How can a nanobody cover a patch of oily and aromatic side chains while still satisfying the polar groups scattered among them? That is the problem posed by this site, made of strands and loops, on phosphatidylinositol-4-phosphate 5-kinase from Gammaproteobacteria incertae sedis. Every structure and outcome here is computed, and none is measured.

The target, possibly a single domain of the protein: MKDVEHTQKLFNDMKQVTTYRDGKKHGKETYWYPIGQKASECFYIDNKLEGELTAWTEFGLVIQQDNYKSGLLHGLSRVWNEEGQLESEIMFKHGKPSGKFTFYENGVKVKEGVADYSNDDSPYNFDNETVN

The starting nanobody: QVQLQESGGGLVQAGGSLRLSCAASERSSSITEMGWFRQAPGREREFLAQIRWEGDSTYYAESVKDRTTISRDNAKNTVYLEMNNLNADDTGIYFCAAIVFDEDIPGTPTEYWGQGTQVTVSS

Backbone model:
């Protein structure tokens, strides 16, 4: 059974390229800006996100990098601003913050701590954590 | 999830005008573009016009550009289509569409489509 690559152009001229196996997403999915730069790229196993997800600006700067396991955030999640400065790093397990987190403003650490939401269905909130 | 609702369709006399509107749900802050399409019986859906939510850039299909206007009202999350000098070839179902970027995954667009509104041009 071979993987099948499907290409679709959206009406805003962005392009979606998705790999399927047996009618399910399996392998790489890439979105492209009209200018030919990758906008986002992720991977699937049997319709579930698995592995790294990356997003870029139209100019090729990475603005987000996440890790997934079985459709849920699992591992490090990082966000950058459009100037290329890191804004956050958050460890996830099973879709929830679990482990170290750090927030930055203008390249300066402004908040950090350790979260454990692994058994909590409530929305997570980092406001009670501080740096210094 | 964005929901789109078209209105303003119905029966129109040849030589007349149509004025359609399409309202987006309250979850429309991530909308970047909206457009209008139509589908005549037995034909493929065709592009008519689109507008960017930022900057007011418009783009029209060549076949209708001389009699068609797309516009928007940001306060109402609504886009409008006006088309003048209608003829029988303008009969069909008119659809609104939007491009919405995922709030959690930048650079990941989704297309949303309304259910369509019928426009029938009588001679």
């Amino acid at each position: 059974m071979k993987d099948v690559e499907h290409t679709q152009k959206l009406f805003n001229d962005m392009k979606q390229v998705t790999t399927y196996r047996d009618g399910k997403k399996h392998g790489k999915e890439t979105y492209w800006y009209p200018i030919g730069q990758k906008a986002s790229e992720c991977f699937y196993i049997d319709n579930k996100l698995e592995g790294e997800l990356t997003a870029w600006t139209e100019f090729g700067l990475v603005i987000q990098q996440d890790n997934y396991k079985s459709g849920l955030l699992h591992g490090l999640s990082r966000v950058w601003n459009e100037e290329g400065q890191l804004e956050s790093e958050i460890m996830f397990k099973h879709g929830k913050p679990s482990g170290k987190f750090t927030f930055y403003e203008n390249g300066v650490k402004v908040k950090e701590g350790v979260a454990d939401y692994s058994n909590d269905d409530s929305p997570y909130n980092f406001d009670n954590e501080t740096v210094n | 999830q964005v929901q789109l609702q078209e209105s303003g369709g119905g029966l129109v006399q040849a030589g007349g005008s149509l004025r359609l509107s399409c309202a987006a749900s309250e979850r429309s802050s991530s909308i970047t573009e909206m457009g209008w399409f139509r589908q005549a019986p037995g034909r493929e859906r065709e592009f008519l016009a689109q507008i960017r939510w930022e900057g007011d850039s418009t783009y029209y299909a060549e076949s209708v550009k001389d009699r068609t206007t797309i516009s928007r009202d940001n306060a109402k999350n609504t886009v409008y289509l006006e088309m003048n000098n209608l003829n029988a070839d303008d009969t069909g179902i008119y659809f609104c569409a939007a491009i919405v970027f995922d709030e959690d995954i930048p650079g990941t667009p989704t297309e949303y489509w309304g259910q369509g509104t019928q426009v029938t041009v009588s001679s």

Numbering runs sequentially along each chain, without an antibody scheme. At the start, the binder's CDR3 loop makes most of the contacts, reaching from target L10 and F11 across Y31 and S40 to Q64. Each candidate carries replacements in the binder and is compared with the template, the best design so far.

What happens with E33D+P106S?

Prediction: The candidate ranks far lower, and the template stays. In the template, E33 in CDR1 hydrogen-bonds to target N12, while P106 in CDR3 rests against target A55, I63 and Q64. Aspartate shortens the reach and serine removes a rigid, nonpolar ring. No reliable binding pose emerges, and either change could be responsible.

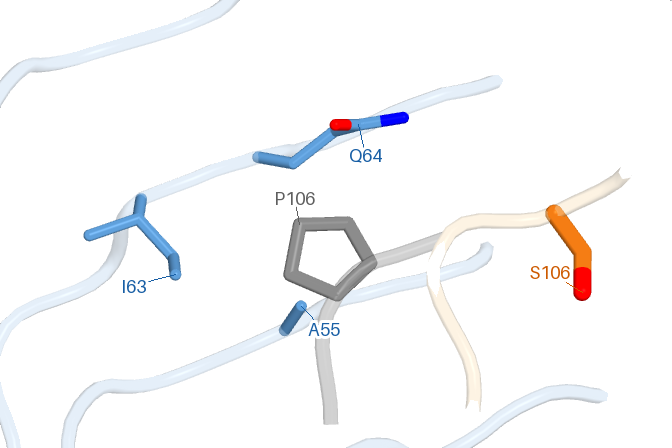
P106S overlaid on the earlier pose near A55, I63 and Q64, with the old side chain gray, the new one orange and target residues blue. Here and below, any dashes link polar atoms that lie close in one sampled model; the text follows the consensus of the predictions, so the two can differ.

How does T32V+P109F fare?

Prediction: It ranks higher and becomes the template. In CDR1, V32 reaches target M14, where threonine had no lasting contact. In CDR3, F109 meets the same target residues as proline, L10, M14 and Y31, plausibly covering them more fully. Binder R52 gains a salt bridge to target E58, while F101, D104 and I105 lose contacts. The gain cannot be assigned to either replacement alone.

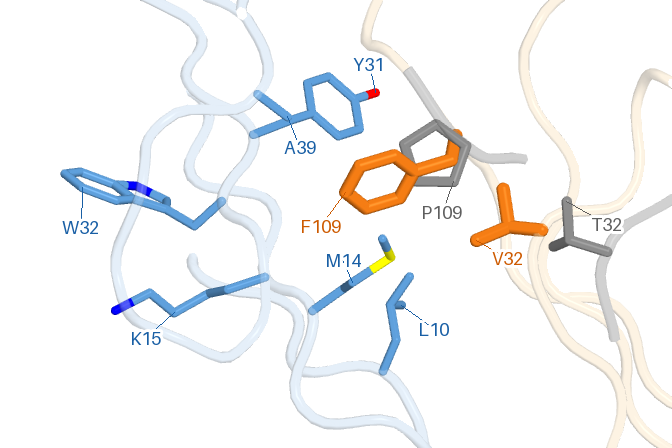
T32V+P109F beside target L10, M14 and Y31.

What does F109V do?

Prediction: This candidate is inferior by the score and is dropped. Valine keeps target M14 and Y31 and adds a backbone hydrogen bond to Y31, but loses L10. Binder V32 also leaves M14. A small, branched side chain probably covers this patch less well than an aromatic ring.

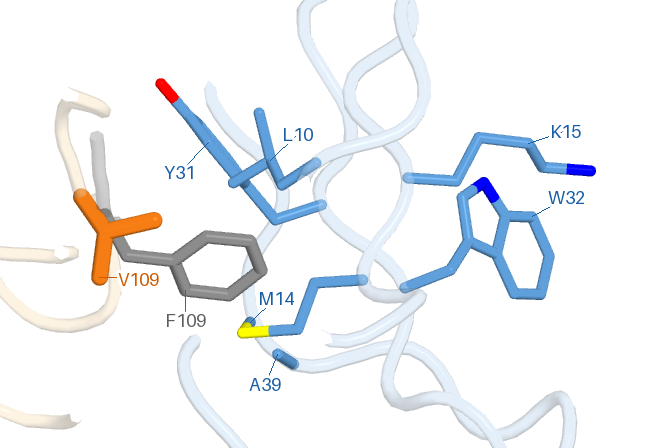
F109V beside target L10, M14 and Y31.

Does D104Y make a difference?

Prediction: The ranking is about level, so the template stays. Neither aspartate nor tyrosine holds a lasting target contact from this CDR3 position, which may be why trading a charge for a ring matters so little.

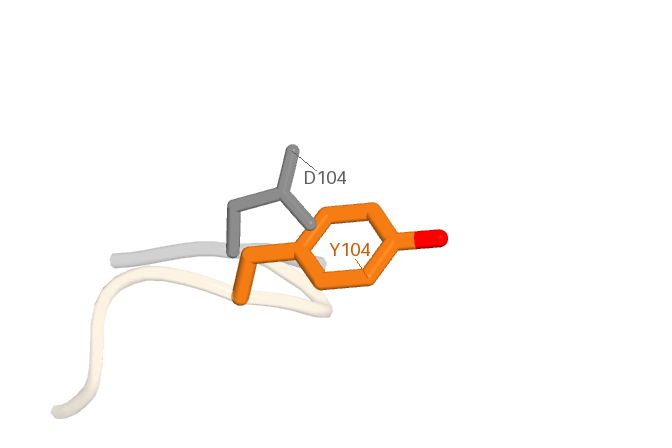
D104Y, with no target residue near enough to show.

What about F109Y?

Prediction: The two designs are roughly tied, and F109 is retained. Tyrosine keeps target M14 and Y31 and exchanges L10 for A39, while binder P106 shifts toward target L49 and Y68. As with valine, the L10 contact and V32's contact with M14 disappear, so those losses alone do not explain valine's result. The aromatic ring looks like the useful feature.

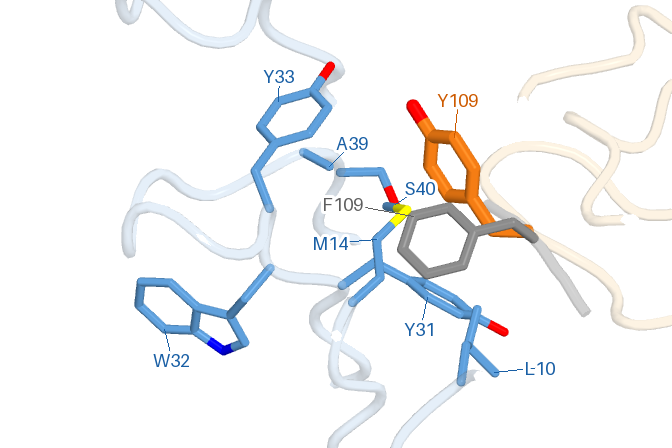
F109Y among target L10, M14, Y31 and A39.

What does P106S do on its own?

Prediction: It ranks lower and is set aside. The template's proline lies against target L53 and Q64, whereas serine only grazes L49, L53 and Y68. Proline probably supplies both nonpolar surface and stiffness to the loop, and new contacts from binder F101 and F109 do not make up for its removal.

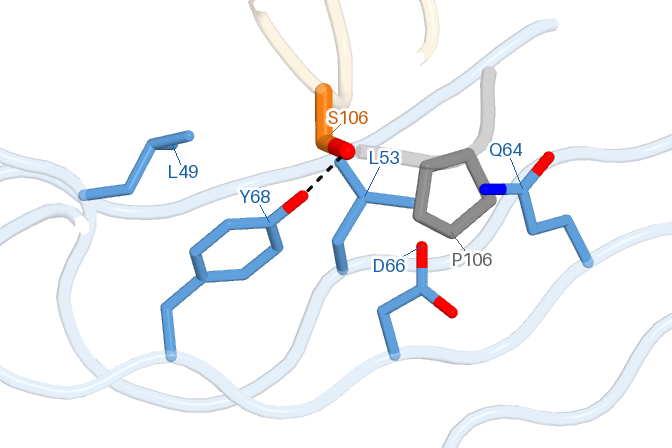
P106S near target L49, L53, Q64 and Y68, with the old binder overlaid on the new pose.

How does E111Y compare?

Prediction: It is far inferior by the score, leaving the template unchanged. In CDR3, E111 lies along target L10 and F11 and hydrogen-bonds to the F11 backbone. Tyrosine yields no dependable pose, perhaps because its bulky ring cannot place an acceptor where the carboxylate sat.

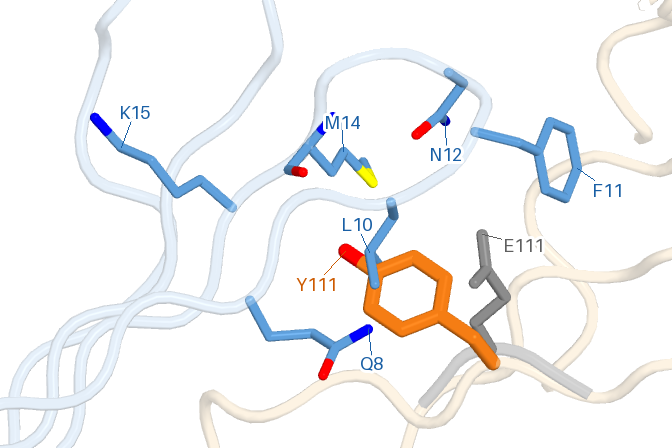
E111Y overlaid on the earlier pose near target L10, F11 and N12.

Where does F101E land?

Prediction: It is superior by the score and is carried forward as the template. Neither side chain at this CDR3 position keeps a target contact, so direct contacts do not explain the gain. An exposed site may simply suit a charge better than an oily ring. Elsewhere, binder I105 regains target L53, and F109 gains Y33 and a backbone hydrogen bond to Y31. F109 also leaves L10, V32 leaves M14 and P106 leaves L53.

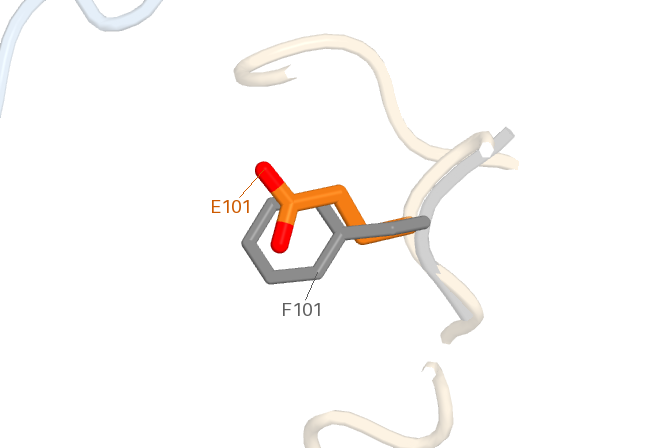
F101E, with no target residue within drawing range.

What follows from I99E?

Prediction: The candidate ranks far lower and is discarded. In CDR3, I99 nestles against target L10, F11 and N12, and with glutamate no trustworthy pose is found. Burying a charge against leucine and phenylalanine is likely to be costly.

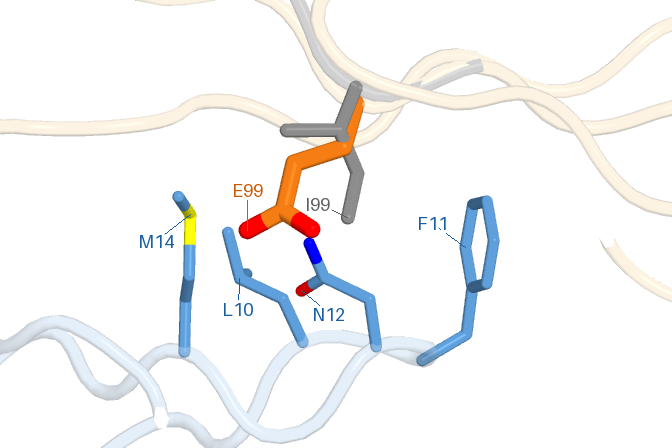
I99E overlaid on the earlier pose beside target L10, F11 and N12.

How does G107R+E111L turn out?

Prediction: By the score it is far inferior, and the template stands. In CDR3, R107 keeps glycine's backbone hydrogen bond to target S40. It adds a hydrogen bond to Y33, a salt bridge to E82 and contacts with A39, A55 and I63. L111 still touches target L10 and F11 but cannot hydrogen-bond to the F11 backbone, and binder E33 loses its bond to target N12. The added contacts do not rescue the pair, though the two effects cannot be separated.

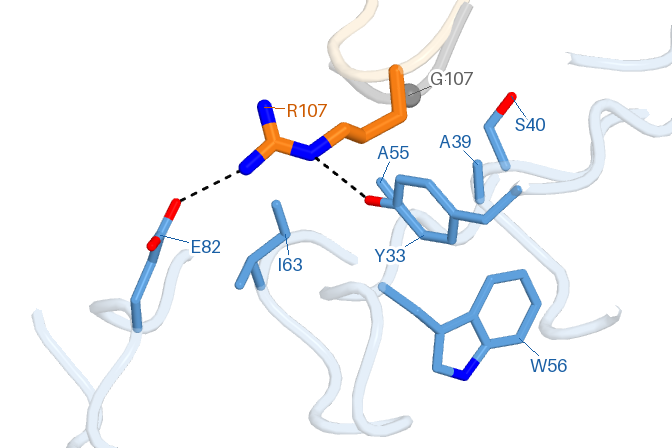
G107R among target Y33, A39, S40, A55, I63 and E82.

And E111M?

Prediction: Methionine ranks far lower and is not kept. The pose becomes uncertain. Methionine is about as long and flexible as glutamate, but lacks the carboxylate that meets the backbone of target F11. Together with the tyrosine and leucine candidates, this suggests that the hydrogen bond matters.

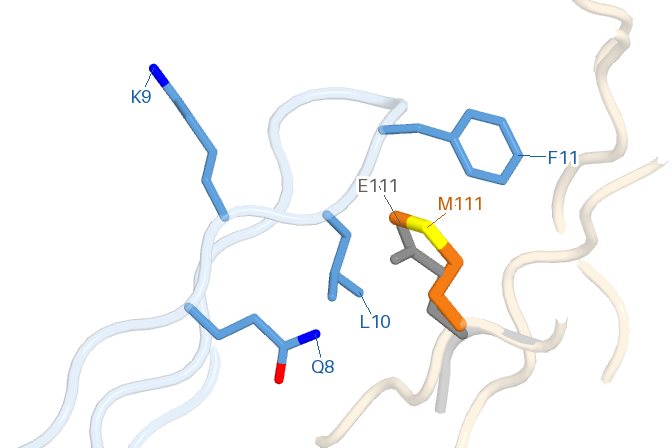
E111M overlaid on the earlier pose near target Q8, L10 and F11.

What comes of T108D+F109L?

Prediction: The pair ranks far below the template, which remains in place. Both original CDR3 residues lean on target Y31, and F109 also touches M14 and Y33. Adding a charge and removing the ring leaves no credible pose, and this candidate alone cannot show which change matters more.

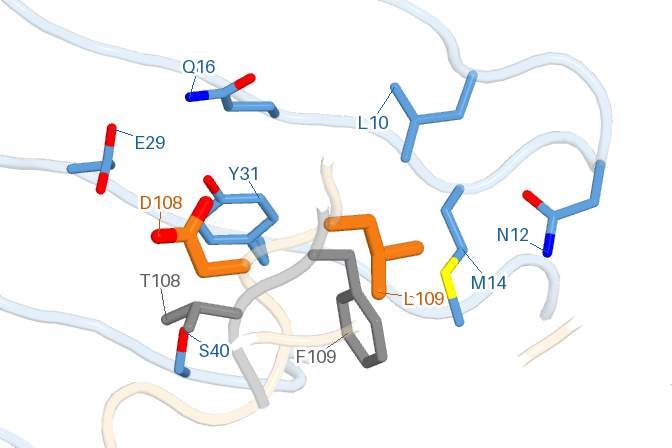
T108D+F109L overlaid on the earlier pose near target M14, Y31 and S40.

What does D104Y do now that the template carries E101?

Prediction: The score is essentially unchanged, and D104 stays. Both side chains merely brush target Q64, consistent with a position at the fringe of the interface.

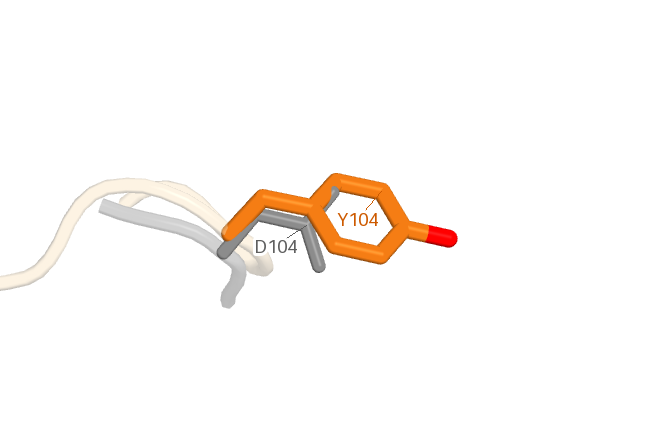
D104Y in the newer template, with no target residue close enough to appear.

Does A98V change the ranking?

Prediction: It ranks about the same, so the template is kept. At the base of CDR3, alanine and valine each make only glancing contact with target F11. The extra bulk seems to be tolerated without adding useful contact.

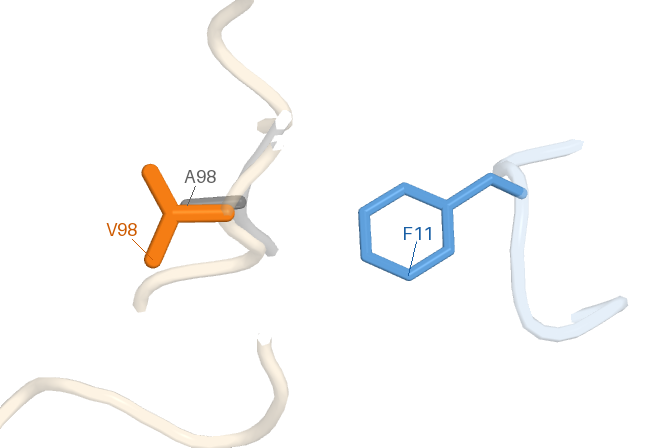
A98V near target F11.

How does R52T+G107S perform?

Prediction: This candidate is far inferior by the score and is not adopted. In CDR2, threonine gives up arginine's by now faint contact with target E58. S107 keeps the backbone hydrogen bond to target S40 and touches A39, while binder F109 loses target Y33. These modest shifts do not explain so large a drop. Glycine may allow a loop shape that other residues resist, but neither replacement at 107 is tested alone.

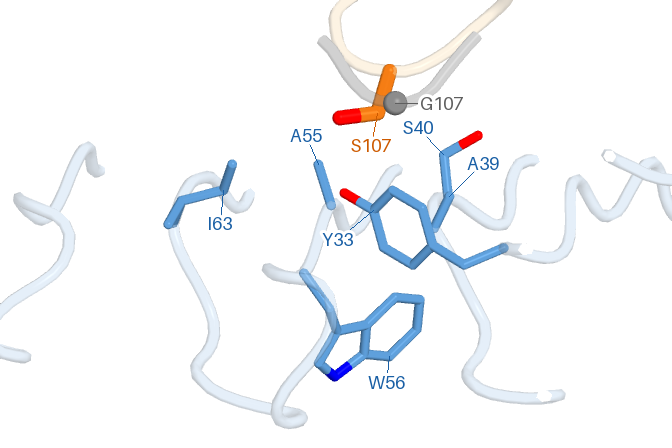
G107S near target Y33, A39 and S40.

What does T108D do by itself?

Prediction: It ranks far lower and is dropped. Threonine rests on target Y31, whereas aspartate holds no lasting contact and the binder adopts a different pose. A carboxylate probably suits that aromatic surface poorly. This replacement could by itself account for the drop with T108D+F109L, leaving leucine's effect unknown.

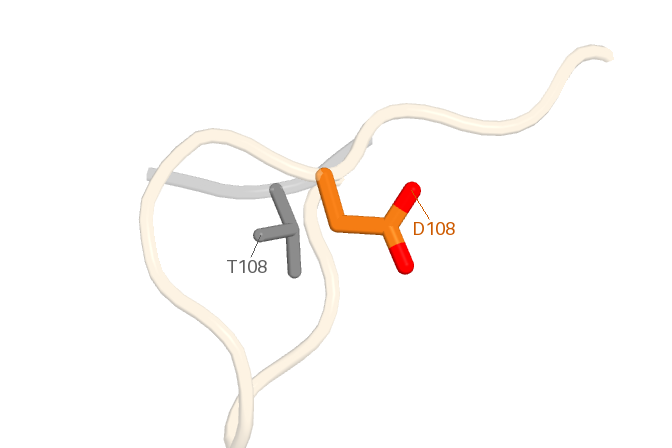
T108D, with the old binder overlaid on the new pose and no target residue near enough to draw.

The best design overall carries T32V+F101E+P109F. It ranks far higher than the start, and its interface is predicted with confidence.

Its sequence: QVQLQESGGGLVQAGGSLRLSCAASERSSSIVEMGWFRQAPGREREFLAQIRWEGDSTYYAESVKDRTTISRDNAKNTVYLEMNNLNADDTGIYFCAAIVEDEDIPGTFTEYWGQGTQVTVSS

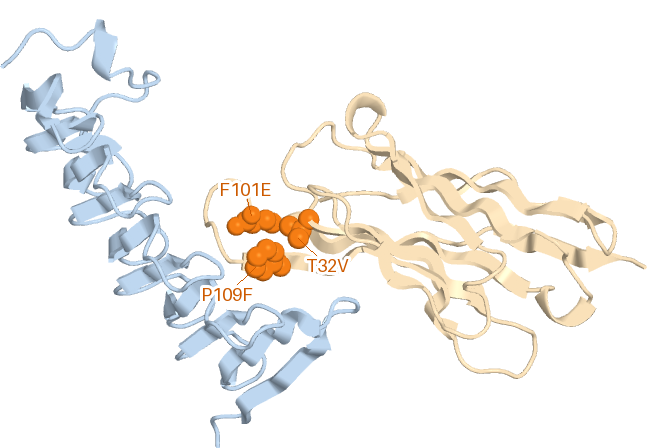
The whole final complex, with the target pale blue, the binder pale orange and the changed side chains as orange spheres.

So what does this target want from a binder? The predictions favor nonpolar cover for target L10 and F11, centered on binder I99, with A97 and framework F37 also against F11. Beside that patch, they favor glutamate at 111, hydrogen-bonded to the F11 backbone. Further along CDR3, they prefer threonine over aspartate at 108, an aromatic ring at 109 over target M14 and Y31, and proline at 106 against target A55 and Q64. Binder G107 and E33, hydrogen-bonded to target S40 and N12, are prudent to keep, although they are only changed in pairs.

Away from the main contacts, glutamate is favored over phenylalanine at 101, and positions 98 and 104 tolerate the replacements tried. The changes to avoid, by these predictions, are an acidic residue at 99 or 108, serine at 106, valine at 109 and loss of the carboxylate at 111.